# A minibinder against the Methanobrevibacter phage head-tail adapter protein

Target sequence: MTIPLFPNEEMCIYTLENKGYDYYGQNNEYVFKEKASIDMQPYSPSSSLREFGKILEDTYTVIFDIDVEISDTDQIIINNVKYEIVGSVETWNHGVLPHKEMLIKKLRKGDP

Starting binder sequence: SNAEYAGMSLKEILRFIREIREASGEERLAKLREYADMVEGKEPRDEFEAKVLEVLRAQVELLRKDPEAYIDQLFRLGEIFFMQLLRHEAQ

All structures and effects on binding described here were computed, and none has been tested by experiment.

## The target's F6 and D39 patch

Applied to the starting binder, Q84M with R87S was predicted to be highly detrimental to binding. On binder helix 4, Q84 had rested against target F6 and hydrogen-bonded to its backbone and to target D39, while R87 had touched target N8 and formed a salt bridge with D39. The mutant could not be placed reliably on the target. Losing the charge pair was a plausible cause, although the two replacements were not separated.

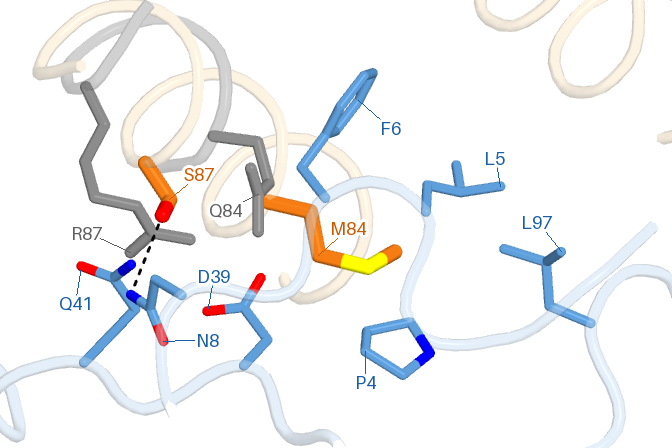
Q84M and R87S near target F6, N8 and D39, with old side chains in gray, new ones in orange and target residues in blue. These views use one predicted model apiece and draw its polar contacts as dashes; the text follows the consensus of the predictions, so the two can differ.

F48M made for a much worse predicted binder than the parent sequence, the best design so far and still the starting one. F48, on binder helix 3, had lain against target F6, and with methionine no dependable binding mode emerged. Methionine is also hydrophobic, so the loss suggested that the flat, rigid ring mattered.

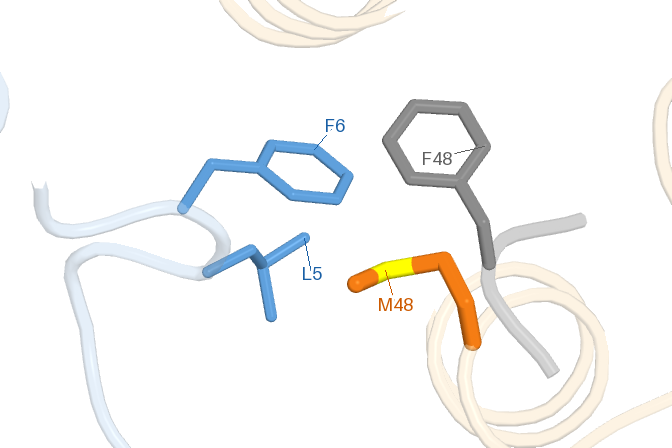
F48M beside target L5 and F6.

## The target's loop from H94 to L97

Modeled binding, given V55S and Q73Y, dropped sharply. V55 on binder helix 3 had touched target M1. Q73 on helix 4 had lain along target G95 and V96 and hydrogen-bonded to the backbone of H94 and V96. Both a nonpolar contact and a polar one were altered, and with no trustworthy model of the complex, neither replacement could be blamed alone.

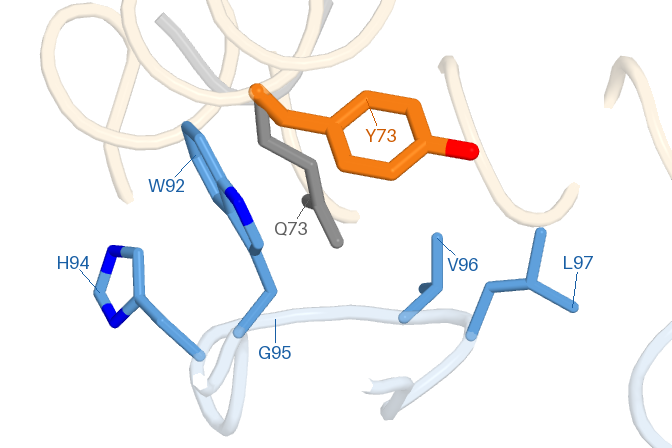
Q73Y near target W92 and H94 to L97, with the mutant laid onto the earlier design's pose.

The computed verdict on Q73L alone was greatly worsened binding. Leucine is close to glutamine in size, but its side chain cannot hydrogen-bond to the target loop's backbone. The mutant had no well-defined position on the target, which suggested that binder position 73 needed a polar group.

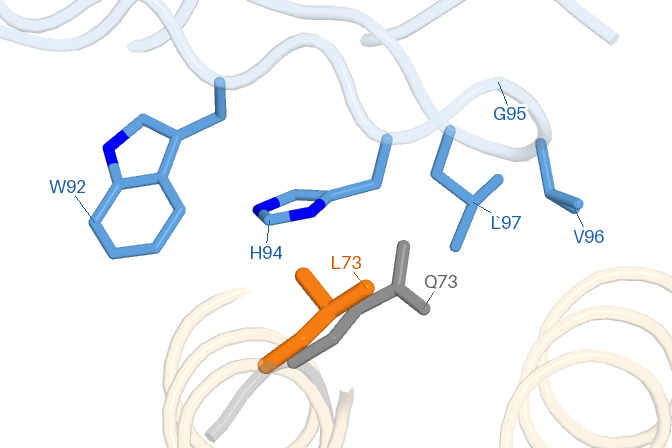
Q73L beside target H94, G95, V96 and L97.

Computationally, the binder carrying Y70L and I80M bound far less favorably than the parent sequence. On binder helix 4, Y70 had covered target H94 and G95, and I80 had sat against target I63. The mutant's placement was uncertain. Giving up the broad ring, trading a branched side chain for a flexible one, or both could have loosened the fit.

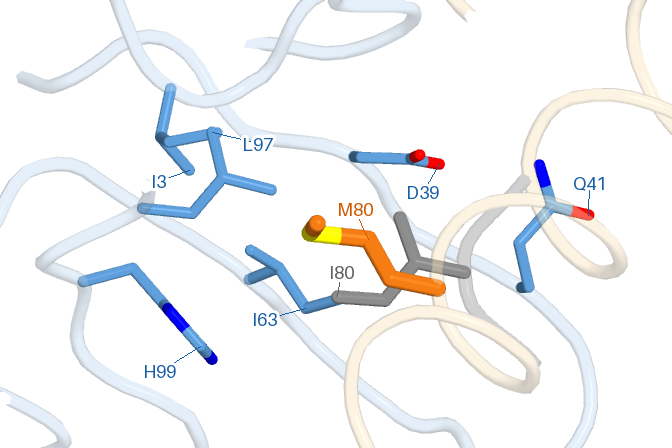
I80M near target Q41, I63 and L97.

R15L with Q73E was predicted to benefit binding. Position 15, on binder helix 1, had no lasting contact with the target before or after. E73 stayed against target G95 and hydrogen-bonded to the backbone of V96 and L97, where glutamine had used H94 and V96. Binder R87 also gained a hydrogen bond to the backbone of target F6. A carboxylate is a good acceptor for a loop's backbone NH groups, making Q73E the likelier contributor, though it was not isolated. This mutant became the parent sequence.

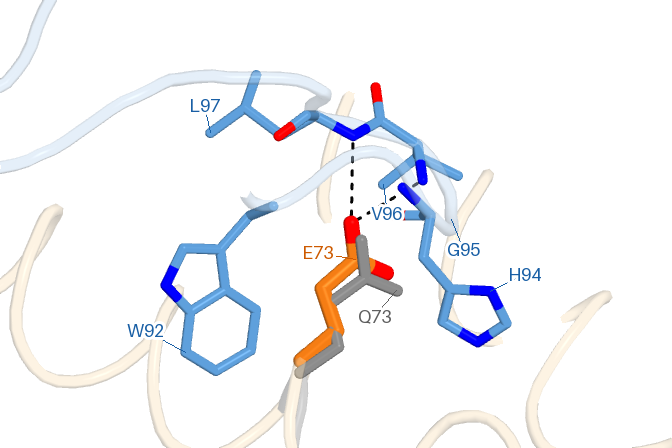
Q73E beside target H94, G95, V96 and L97.

## The salt bridges and their nonpolar neighbors

Against the target, Q59W with R76E made for a worse predicted binder. On binder helix 3, W59 kept the contact with target V96 and added G95. On helix 4, E76 still lay against target W92 and H99 and even hydrogen-bonded to H99, but arginine's salt bridge with target E101 gave way to neighboring negative charges. The hold on the loop also shifted: binder Y70 and E73 no longer rested on target G95, and E73 exchanged its backbone bond at V96 for one at G95. Either the repulsion or this rearrangement could have been costly.

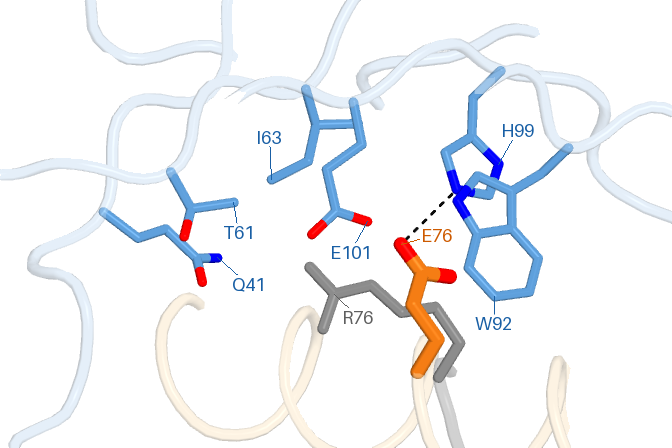
R76E near target W92, H99 and E101.

With Q59K and R87K, predicted binding fell steeply. Binder Q59 had touched target V96, while R87 had engaged target N8, D39 and the F6 backbone. No reliable complex was obtained. Lysine retains arginine's charge but lacks the broad guanidinium group that can bond to several partners at once. That may have mattered, as may the new charge beside the target's nonpolar V96.

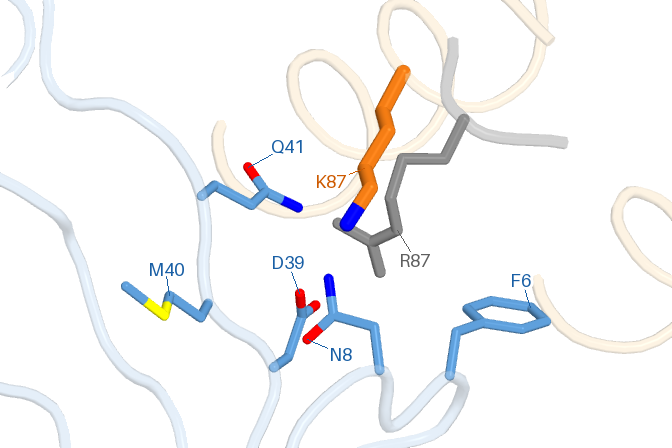
R87K near target F6, N8 and D39.

For R76G with F81L, both on binder helix 4, the modeled verdict was worsened binding. Glycine gave up the contacts with target W92 and H99 and the salt bridge with E101, and it also tends to destabilize helices. L81 only grazed target L5, on which phenylalanine had rested. Binder R21 additionally came near the like charge of target R50. Any of these could have contributed.

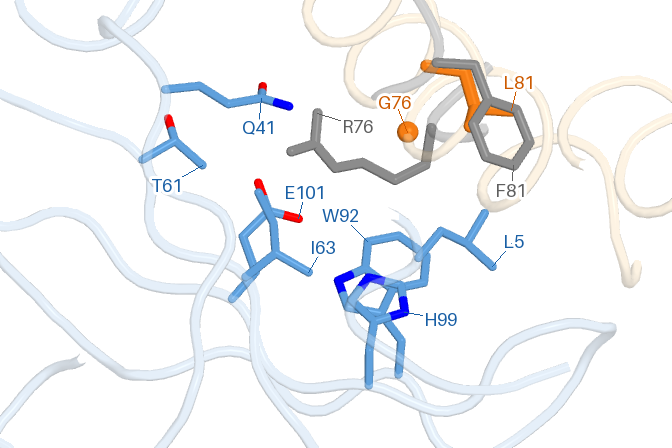
R76G and F81L with target L5, W92, H99 and E101.

In the models, the mutant carrying F48Q and I80H bound less favorably than the parent sequence. Q48 still touched target F6, and H80 still touched target I63, but both now offered polar groups to nonpolar partners. Further along, binder M83 lost contact with target Q41, binder Q84 lost its hydrogen bond to target D39, and binder R87 lost its bond to the F6 backbone. A poorer chemical match may thus have unsettled the end of helix 4.

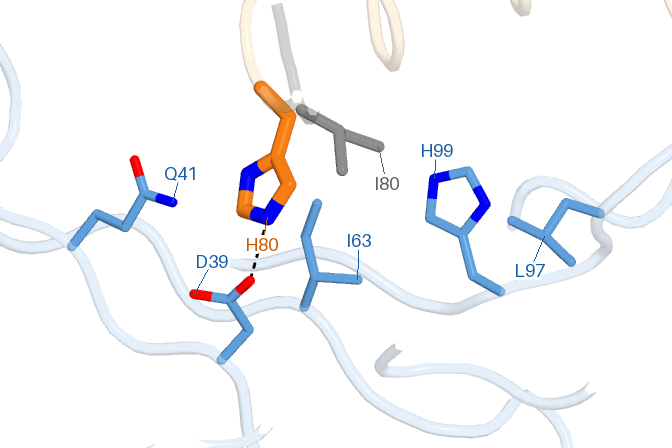
I80H near target D39, Q41 and I63.

On its own, F81I was predicted to be detrimental to binding. Isoleucine did not maintain phenylalanine's contact with target L5, and a new contact between binder V55 and L5 did not make up the difference. Together with leucine's marginal contact, this suggested that position 81 needed the reach of the aromatic ring.

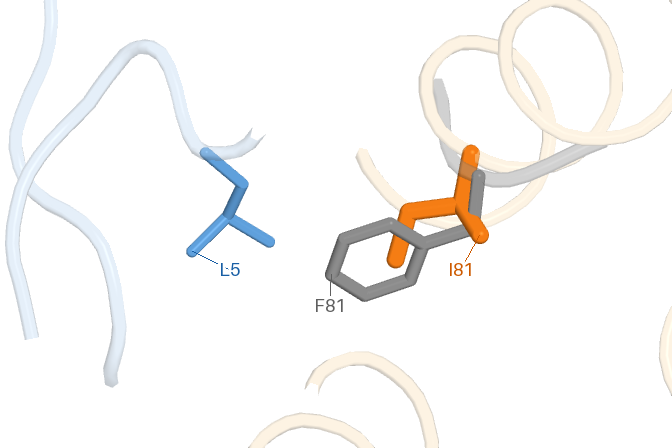
F81I beside target L5.

## The target backbone at V96 and L97

E73I with I80T made for a far worse binder in the predictions. Isoleucine could not reproduce the hydrogen bonds from binder E73 to the backbone of target V96 and L97, and threonine offered less nonpolar surface for target I63. The mutant had no convincing bound arrangement. This echoed Q73L, although I80T may have shared responsibility.

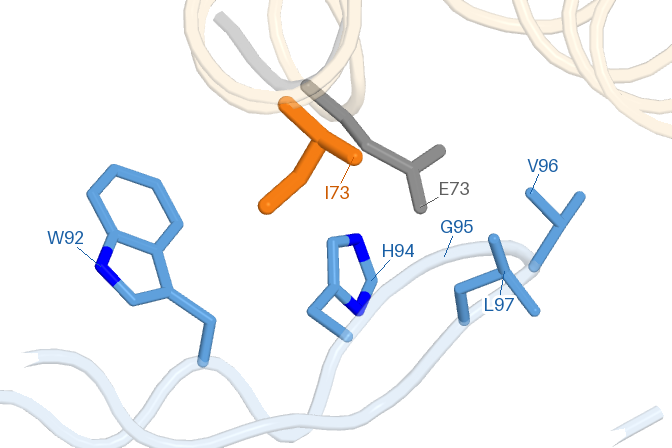
E73I beside target G95, V96 and L97.

Computed binding, given L62I and E73Y, stayed about level. On binder helix 3, I62 kept target V96 but lost G95, as did binder Y70 lose G95 from helix 4. Y73 spread across target W92, H94, G95 and L97, keeping the backbone hydrogen bond to L97 but not to V96. Its wider contact may have offset the losses. Tyrosine was therefore tolerable here, which cast suspicion on V55S in the earlier pairing, although the backgrounds differed. The parent sequence was unchanged.

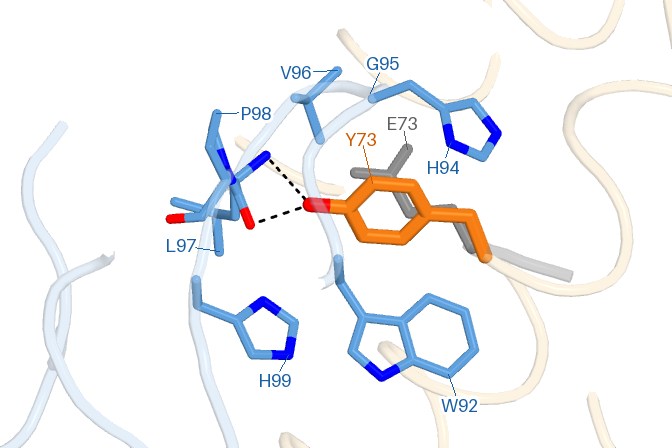
E73Y among target W92, H94, G95 and L97.

The predicted verdict on E73P was weaker binding. Proline touched only target H94, giving up glutamate's contact with G95 and its bonds to the V96 and L97 backbone. This again pointed to the value of a hydrogen-bonding side chain, although proline may also have strained binder helix 4.

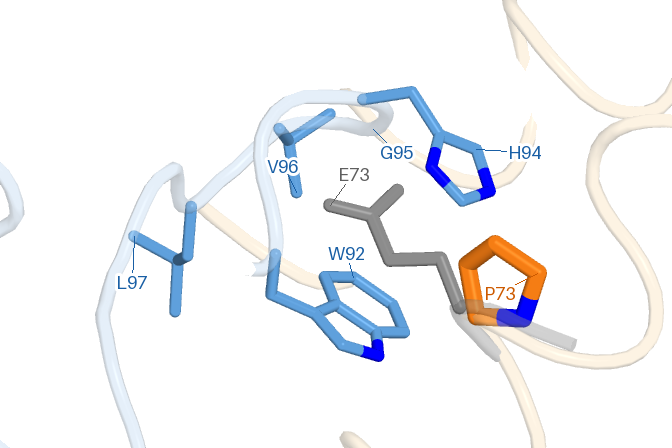
E73P beside target H94, G95, V96 and L97.

## The binding face of binder helix 4

Computationally, the binder carrying I80W and Q84A bound more favorably than the parent sequence. Where isoleucine had touched only target I63, W80 also reached P4, L5, L97 and H99, hydrogen-bonded to D39, and bonded through its backbone to Q41. A84 stayed against target F6 but lacked glutamine's bond to D39. Elsewhere, binder F81 gained contact with target F6, binder A69 lost its backbone bond to target H94, and binder R21 approached target R50. These contacts alone could not show which replacement helped. Both passed into the parent sequence.

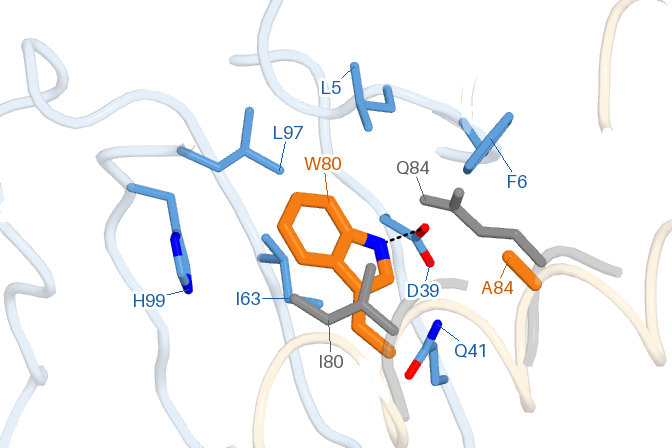
I80W and Q84A near target L5, F6, D39, Q41 and I63.

Applied to this binder, the reversion W80I was predicted to be beneficial. Isoleucine kept only the contact with target I63 and the backbone hydrogen bond to target Q41, while binder E73 gained contact with target W92. Tryptophan's wider reach had evidently not meant a better fit, perhaps because its bulk crowded the site. This mutant became the parent sequence. It differed from the parent before the tryptophan only by Q84A, which isolated that replacement as favorable. Alanine suits helices and may have let helix 4 settle closer to the target.

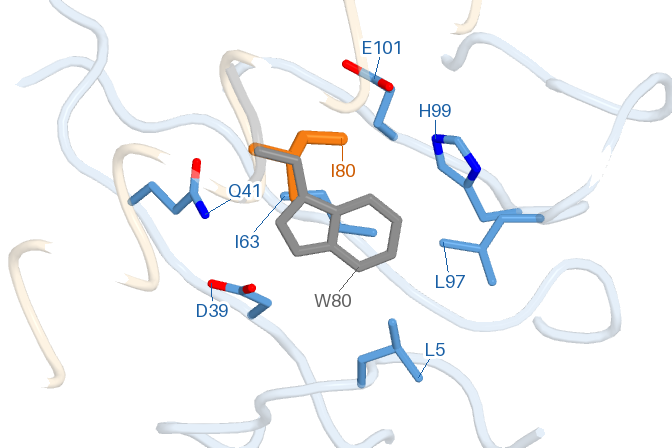
W80I near target Q41, I63, L97 and H99.

L77M made for a worse predicted binder. Both side chains lay against target L97, and the only contact lost was between binder E73 and target W92. The contacts explained little, although flexible methionine may have filled the space less snugly than leucine.

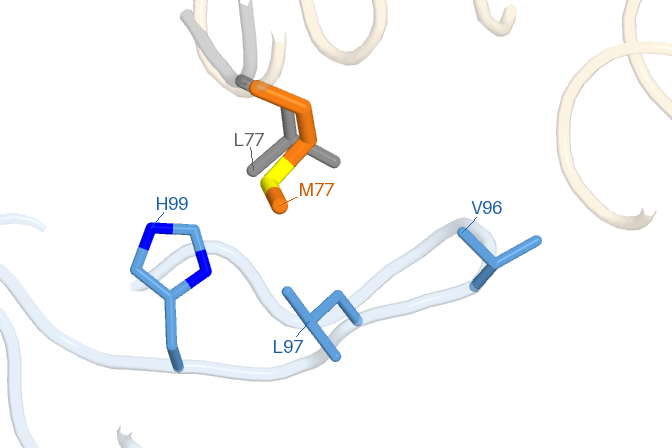
L77M beside target V96, L97 and H99.

With Y70Q and E73M, modeled binding dropped. Q70 did not hold the contacts that tyrosine had made with target H94 and G95. M73 kept only target W92, losing G95 and the backbone hydrogen bonds to V96 and L97. Both replacements reduced contact with the same loop, so either could have been responsible, and neither was kept.

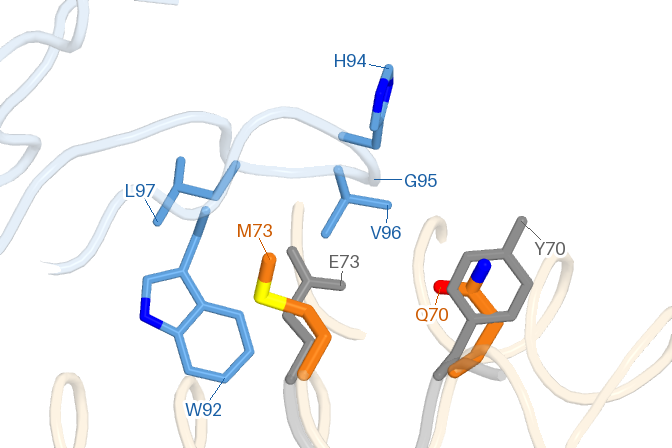
Y70Q and E73M near target W92 and H94 to L97.

## The interface as a whole

The best design overall came from the W80I reversion. It differed from the start by R15L, Q73E and Q84A, and it was predicted to bind far better, with a confidently modeled interface.

Final binder sequence: SNAEYAGMSLKEILLFIREIREASGEERLAKLREYADMVEGKEPRDEFEAKVLEVLRAQVELLRKDPEAYIDELFRLGEIFFMALLRHEAQ

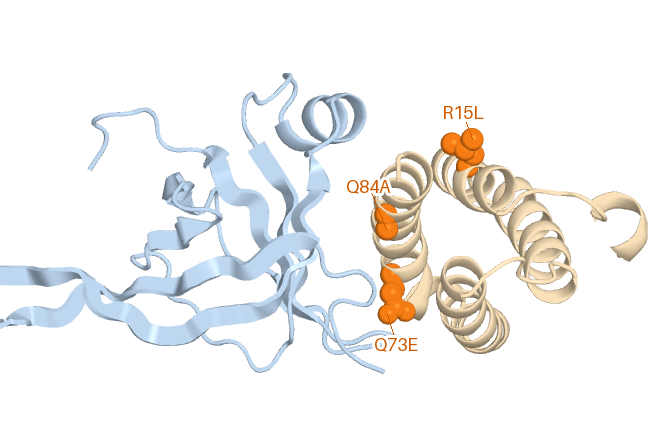
The whole final complex, with the target in pale blue, the binder in pale orange and the side chains that differ from the start as orange spheres.

The predictions favored a binder that held the target's H94 to L97 loop through backbone hydrogen bonds from position 73. Glutamate filled that role in the best design, and tyrosine was comparable in one pairing. Every mutant with leucine, isoleucine, methionine or proline there fared worse. Nearby, binder L77 was preferred to methionine against target L97, and binder Y70 appeared worth keeping over target H94 and G95, though it was never changed alone.

At target L5 and F6, the models favored aromatic rings at binder positions 48 and 81 and a small alanine at 84. Against target I63, binder position 80 did best with compact, nonpolar isoleucine, even compared with a tryptophan that reached much further.

The favored designs also kept binder R76 opposite target E101, binder R87 opposite target D39, and binder V55 and Q59 against target M1 and V96, although this evidence came only from paired replacements. Overall, the predictions argued against removing those arginines, placing a negative charge beside target E101, trading away the phenylalanine rings, or putting polar groups against the target's nonpolar patches.